The binder covered a largely hydrophobic surface of the universal stress protein UspA from Haloferacales: an exposed beta strand near the C-terminus, plus the helices and loops around it. In the starting model, the first strand of this 64-residue minibinder paired with that target strand, and its second helix lay alongside. All structures and binding changes described here were predicted by computer, with nothing measured at the bench.

Target sequence: MAYDRIVVATEGSPCANRGVERAIDLAAESGATVHAVYVVDQGIGRPGDWDIVVERQEAEGEDALDTVGDMGAEAGVEVEKHLRRGQPAEQIVGFTEGIDADLIVMGTCGRSGFDRFRHAGSTTERVLRRSSVPVLAVPPDEST

Starting binder: SNYYYAPFPEDSKEQGEAFIRRLRERYAEGQIEITRLGDDILLRFKPVRRVKEIMEIWREVMAN

Backbone model:
Amino acid sequence: MAYDRIVVATEGSPCANRGVERAIDLAAESGATVHAVYVVDQGIGRPGDWDIVVERQEAEGEDALDTVGDMGAEAGVEVEKHLRRGQPAEQIVGFTEGIDADLIVMGTCGRSGFDRFRHAGSTTERVLRRSSVPVLAVPPDEST
Amino acid sequence: SNYYYAPFPEDSKEQGEAFIRRLRERYAEGQIEITRLGDDILLRFKPVRRVKEIMEIWREVMAN
Repeated sequence: MAYDRIVVATEGSPCANRGVERAIDLAAESGATVHAVYVVDQGIGRPGDWDIVVERQEAEGEDALDTVGDMGAEAGVEVEKHLRRGQPAEQIVGFTEGIDADLIVMGTCGRSGFDRFRHAGSTTERVLRRSSVPVLAVPPDEST
Repeated sequence: SNYYYAPFPEDSKEQGEAFIRRLRERYAEGQIEITRLGDDILLRFKPVRRVKEIMEIWREVMAN
């Protein structure tokens, strides 16, 4: 059975690009649709400065999602782009459950393997703790 | 290396053990590193294409 829906979380960083590459590779093999998710982290307790930070992050998110779309098009993979707002891990897991996705893919910038949660990055750690769907974590090539 | 986190419900020790058994039937030592993380199972492996087989096994185990 092929995957039908793969969620890839992206932050627009070089680390996130490895996760995107892996998600597209899997989708190309399986015929799955890639759901690229960027979360604008609004933060809690700072409403006065949100508009400036949100606009900047929205622009970055749109650019990152467009890049994923371009990569998917080059590989013949359908990509749906999703800009979300809120707490990153909550949005990633909630979105995944809402569309009944098969897999979450995340790139990581930490030096951690999976035996060291404190180096996985707070968003990745929170996704792992909350997800009922498997998570493929993709570290940088030269770490782990 | 790729890290695949296979979640299992709380107190699902039998499903986790079945998953590990199925993986060891499919992969030789050294092809996949298996670590328990509470009730969940963490896998480390190199070729990303193994994800398809691993997901199929996980789904079969979870269906029981």

## Mutant 1: positions 5, 51 and 59

The first mutant had valine in place of Tyr5, methionine in place of Val51 and tyrosine in place of Arg59. Binder Tyr5 had paired backbones with target Val135 and touched Phe114 and Leu128. Val51 had rested against target Tyr3, Leu26 and Leu136, while Arg59 had formed a salt bridge with target Asp102.

It ranked far lower than the starting design. No reliable bound arrangement emerged, and the loss could not be assigned to any one mutation.

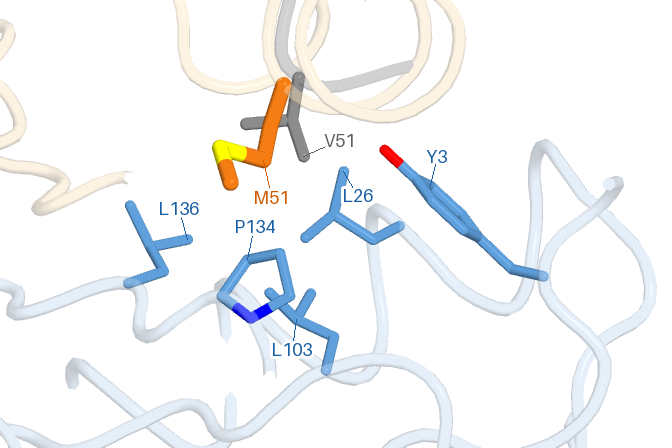
Methionine (orange) in place of Val51 (gray), with target Tyr3, Leu26 and Leu136 among the residues in blue. The close-ups each come from a single predicted structure, whose polar contacts are dashed; the description keeps to bonds found in a majority of the models.

## Mutant 2: lysine at 5

Lysine in place of Tyr5 removed the ring that lay against target Phe114, Leu128 and Val135. Computed binding went up, making this the current lead.

Lys5 kept the strand pairing and the contact with Leu128, and added hydrogen bonds to the backbone of target Leu128 and Ser131. These lie where a helix ends, so exposed carbonyl oxygens probably welcomed the positively charged tip.

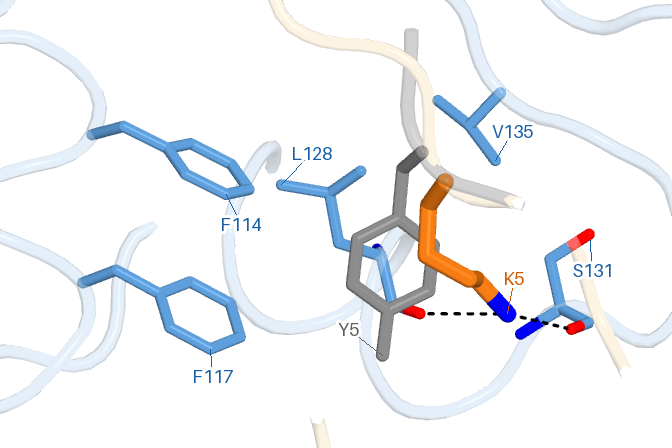
Lysine in place of Tyr5, near target Phe114, Leu128, Ser131 and Val135.

## Mutant 3: alanine at 5

Alanine in place of Lys5 cut the side chain that reached target Leu128 and Ser131 back to a methyl group. The change was computed to be strongly unfavorable, and the binder could not be placed with confidence. Alanine can still pair through its backbone, so strand pairing alone was apparently insufficient.

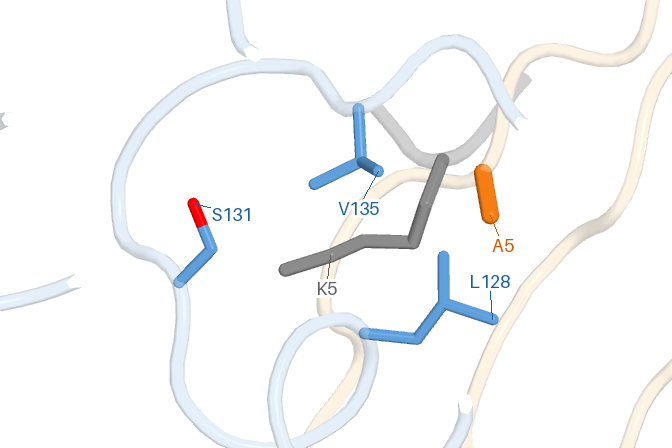
Alanine in place of Lys5, with target Leu128, Ser131 and Val135.

## Mutant 4: serine at 5

Serine in place of Lys5 put a hydroxyl at the position that had donated hydrogen bonds to target Leu128 and Ser131. This mutant ranked far below the current lead and gave no dependable complex. Serine was probably too short to reach those carbonyls or cover Leu128.

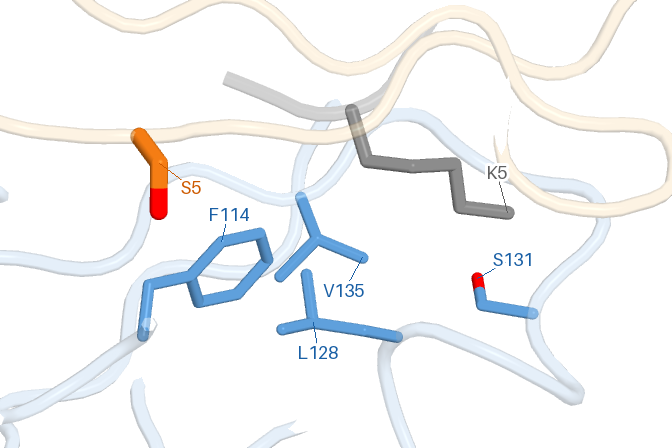
Serine in place of Lys5, overlaid on the earlier pose beside target Leu128, Ser131 and Val135.

## Mutant 5: glutamate at 5

Glutamate in place of Lys5 reversed the charge facing the backbone of target Leu128 and Ser131. Computed binding fell sharply, leaving the binder's placement uncertain. A carboxylate cannot donate hydrogen bonds to carbonyl oxygens and was likely repelled by them.

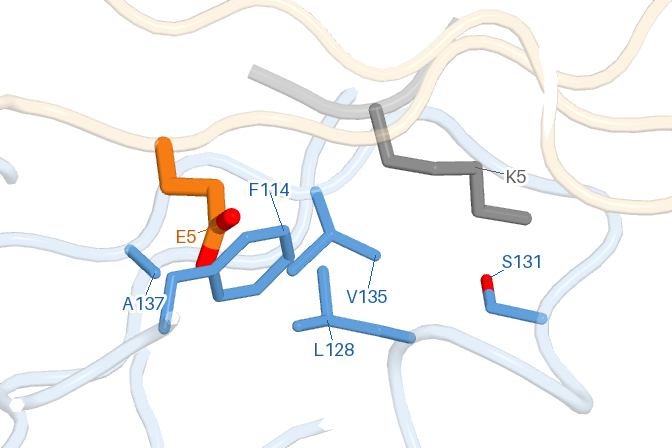
Glutamate in place of Lys5, overlaid on the earlier pose near target Phe114, Leu128 and Ser131.

## Mutant 6: positions 6, 50 and 52

This mutant carried leucine in place of each of Ala6, Arg50 and Lys52. Only Lys52 had engaged the target steadily, touching its Leu26 and forming a salt bridge with its Glu29. The combination ranked higher and became the current lead.

Leu6 now met target Pro134, Leu52 settled against target Tyr3, Leu26 and Glu29, and Leu50 made no lasting contact. The binder's first strand also picked up contacts with target Val135, Leu136 and Pro139. Extra hydrophobic burial plausibly outweighed the lost salt bridge, although no mutation was tested alone.

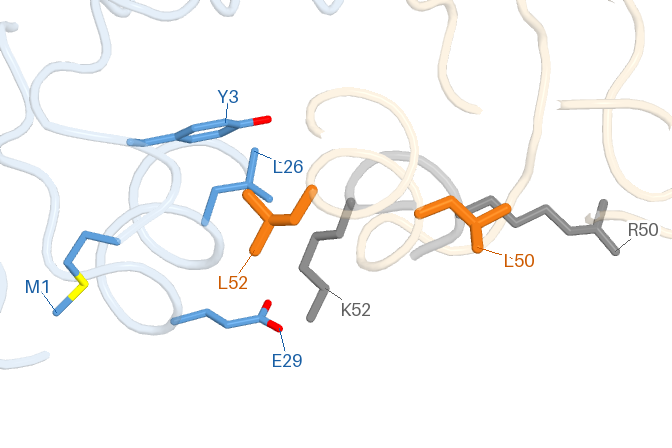
Leucines in place of Lys52 and Arg50, with target Tyr3, Leu26 and Glu29.

## Mutant 7: aspartate at 42

Aspartate in place of Leu42 altered the binder's third strand. This leucine had touched target Phe114 in the starting design but had no steady partner on the target in the current lead. The mutation was computed to be unfavorable.

Asp42 made no steady contact either, and binder Lys5 lost its hydrogen bond to target Ser131. Being charged and a poor strand former, aspartate may have disturbed the sheet supporting the interface.

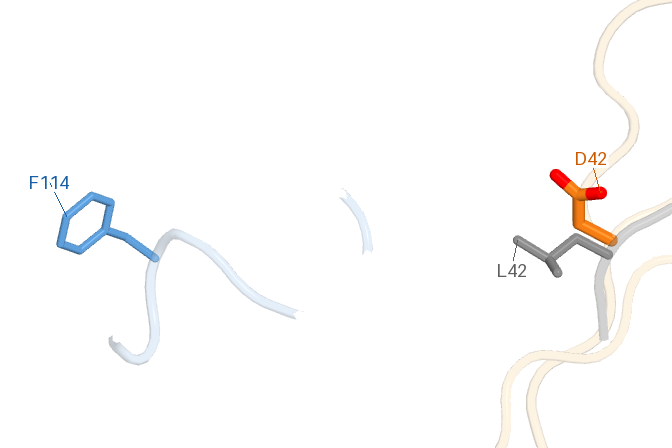
Aspartate in place of Leu42, near target Phe114.

## Mutant 8: isoleucine at 42

Isoleucine in place of Leu42 kept this position hydrophobic, again with no steady target contact at stake. Computed binding went down.

Ile42 stayed off the target, while binder Ser1 gained a backbone hydrogen bond to target Glu142. The contacts did not explain the drop, but together with the aspartate result it suggested that leucine's particular shape suited the local packing.

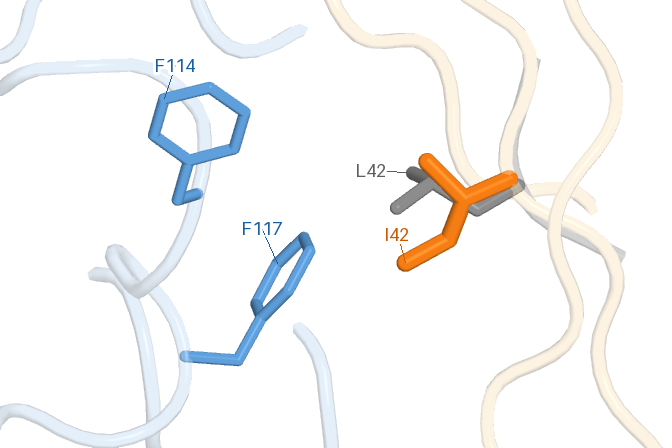
Isoleucine in place of Leu42, with target Phe114 and Phe117.

## Mutant 9: lysine at 36

Lysine in place of Arg36 changed a second-strand residue with no regular target contact. The ranking hardly moved, and the current lead stayed. Lys36 likewise found no partner, consistent with a charge-preserving swap away from the interface.

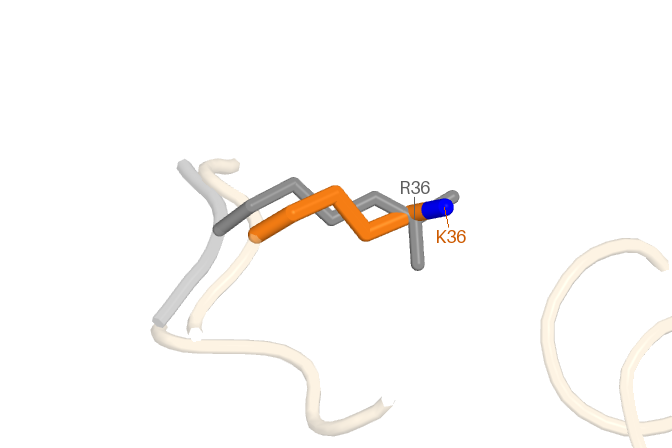
Lysine in place of Arg36, with no target residue close enough to draw.

## Mutant 10: leucine at 4

Leucine in place of Tyr4 removed a first-strand ring that touched target Leu103, Pro134, Val135 and Leu136. This was computed to be favorable and was carried forward into the current lead.

Leu4 touched only Leu136, so the gain came despite a smaller footprint. A compact aliphatic side chain may have fitted this nonpolar patch more comfortably, with no hydroxyl to accommodate.

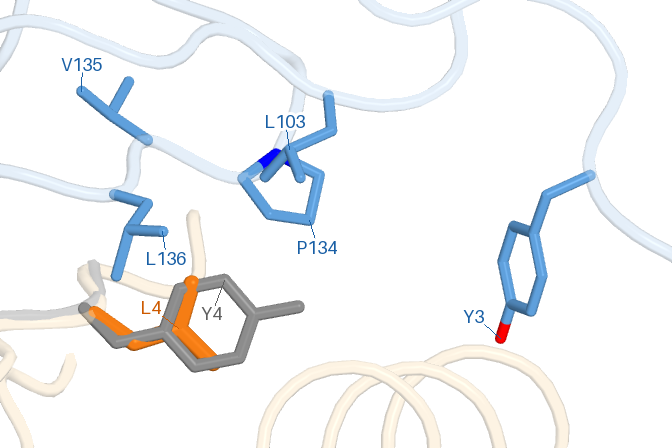
Leucine in place of Tyr4, beside target Leu103, Pro134, Val135 and Leu136.

## Mutant 11: lysine at 59

Lysine in place of Arg59 changed the helix residue that leaned on target Tyr3 and formed the salt bridge to Asp102. Computed binding was essentially unchanged, and arginine was retained.

Lys59 still touched target Tyr3 but lost the bridge, and the binder's own Tyr3 gained contact with target Gly113. The salt bridge therefore seemed to contribute little.

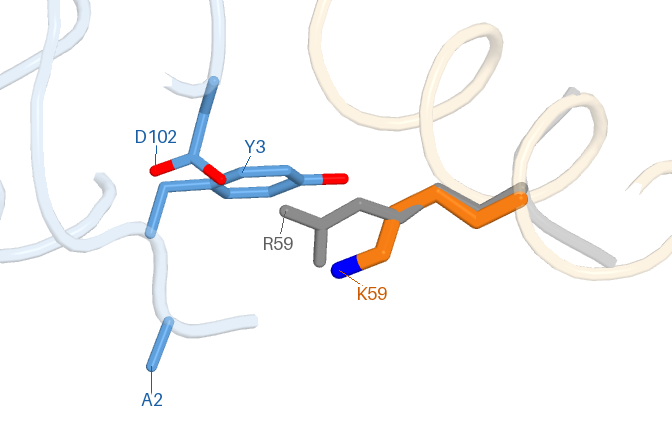
Lysine in place of Arg59, with target Ala2, Tyr3 and Asp102.

## Mutant 12: phenylalanine at 5

Phenylalanine in place of Lys5 removed the amine bonded to the backbone of target Leu128 and Ser131. The mutant ranked about level with the current lead, which kept its lysine.

Phe5 preserved the strand pairing and lay against target Leu128 and Val135. Ring packing apparently made up for the missing hydrogen bonds, suggesting that the position needed enough length or bulk to reach Leu128 more than it needed a positive charge.

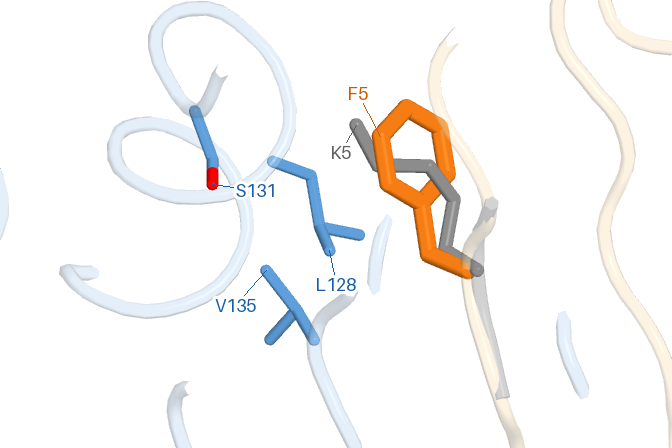
Phenylalanine in place of Lys5, beside target Leu128, Ser131 and Val135.

## Mutant 13: tyrosine at 51

Tyrosine in place of Val51 enlarged a helix residue seated against target Leu26 and Leu136. Computed binding dropped steeply.

Tyr51 held on to Leu26 alone, and binder Asn2, Leu52 and Met55 lost contact with target Leu136, Leu26 and Leu103, respectively. Binder Tyr3 did gain target Phe114. The large ring probably propped the helix away from a surface that valine fitted closely.

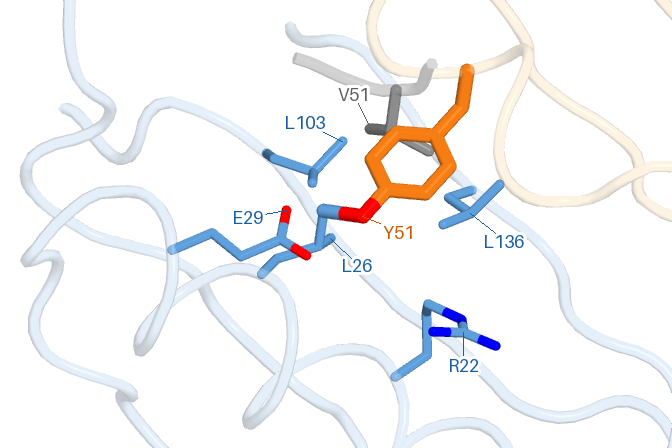
Tyrosine in place of Val51, among target Arg22, Leu26, Leu103 and Leu136.

## Mutant 14: positions 5, 7 and 29

Here the binder had phenylalanine in place of Lys5, alanine in place of Pro7 and aspartate in place of its own Glu29. Lys5 had bonded to target Leu128 and Ser131, Pro7 had nestled against target Ser132, Val133 and Pro134, and Glu29 had made no steady contact. Together they ranked lower.

Phe5 kept the strand pairing and the Leu128 contact, Ala7 only grazed target Ser131, and Asp29 stayed clear. Since phenylalanine alone had been neutral, lost proline packing was the likeliest cause, though it was not isolated.

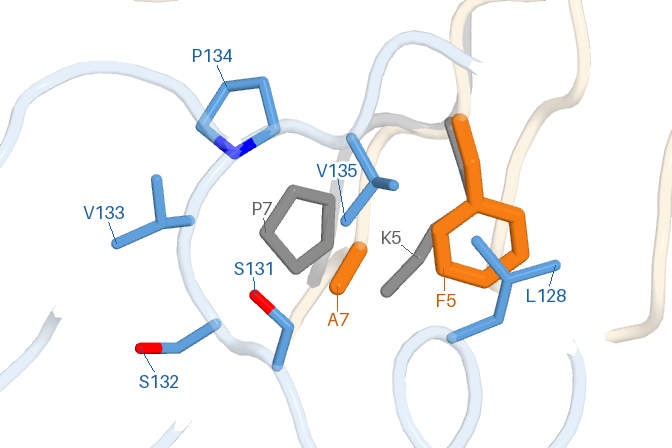
Phenylalanine in place of Lys5 and alanine in place of Pro7, along target Leu128 and Ser131 through Val135.

## Mutant 15: positions 5, 55 and 56

This mutant combined methionine in place of Lys5, glutamine in place of Met55 and leucine in place of Glu56. Lys5 had reached target Leu128 and Ser131, Met55 had covered target Tyr3, Asp102, Leu103 and Pro134, and Glu56 had hydrogen-bonded to target Tyr3. The set was computed to be unfavorable.

Met5 touched target Leu128 and Val135 without lysine's side-chain hydrogen bonds. Gln55 bonded to target Tyr3 and the Asp102 backbone but left Leu103, while Leu56 traded the Tyr3 bonds for contact with target Ala2. A polar amide may have suited the Leu103 patch poorly, but any of the mutations could have contributed.

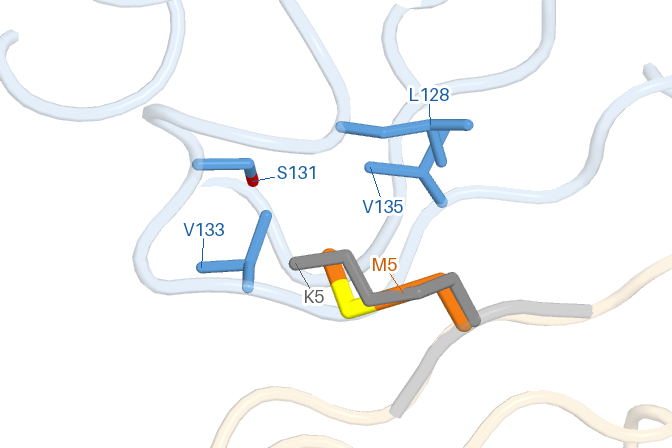
Methionine in place of Lys5, with target Leu128, Ser131, Val133 and Val135.

## Mutant 16: asparagine at 47

Asparagine in place of Pro47 changed a loop residue just before the second helix, with no persistent target contact. There was no appreciable change in rank, so the current lead stood.

Asn47 also stayed off the target. Binder Glu56 gained target Met1 while Val48 lost target Leu26, shifts that seemingly mattered little or cancelled out.

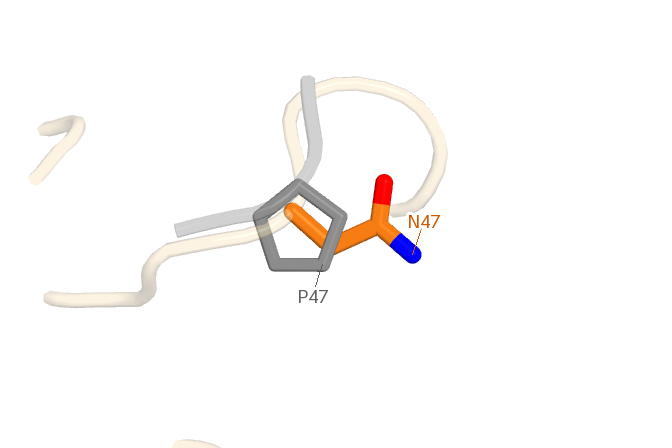
Asparagine in place of Pro47, with no target residue near enough to show.

## The resulting design

The best design overall was mutant 10, which ranked far higher than the start and had a confidently predicted interface. It carried lysine at position 5 and leucine at positions 4, 6, 50 and 52.

Final binder: SNYLKLPFPEDSKEQGEAFIRRLRERYAEGQIEITRLGDDILLRFKPVRLVLEIMEIWREVMAN

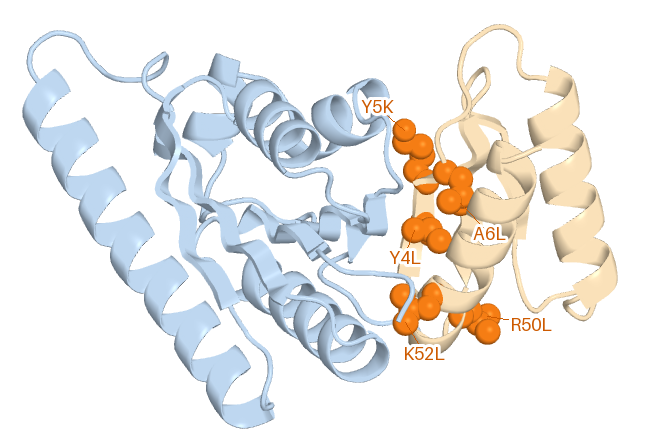
The final complex, with the target pale blue, the binder pale orange and side chains that differ from the start as orange spheres.

## What the predictions favored

The predicted interface rested on backbone pairing of binder positions 3 and 5 with target Ala137 and Val135. Position 5 favored a side chain able to reach target Leu128, either lysine bonding to the helix end or phenylalanine packing against it. Leucine was preferred to tyrosine at 4, and Leu6 and Pro7 covered target Pro134, though their support came only from combined mutations.

On the binder's helix, the predictions favored a nonpolar face of Val48, a compact Val51, Leu52, Met55 and Trp58, spread over target Tyr3, Leu26, Leu103, Pro134 and Leu136. At its edge, Glu56 hydrogen-bonded to target Tyr3, and either arginine or lysine served at 59. The clearest things to avoid were small or acidic residues at 5 and a bulky ring at 51, while Leu42 was best left alone even without a steady target contact.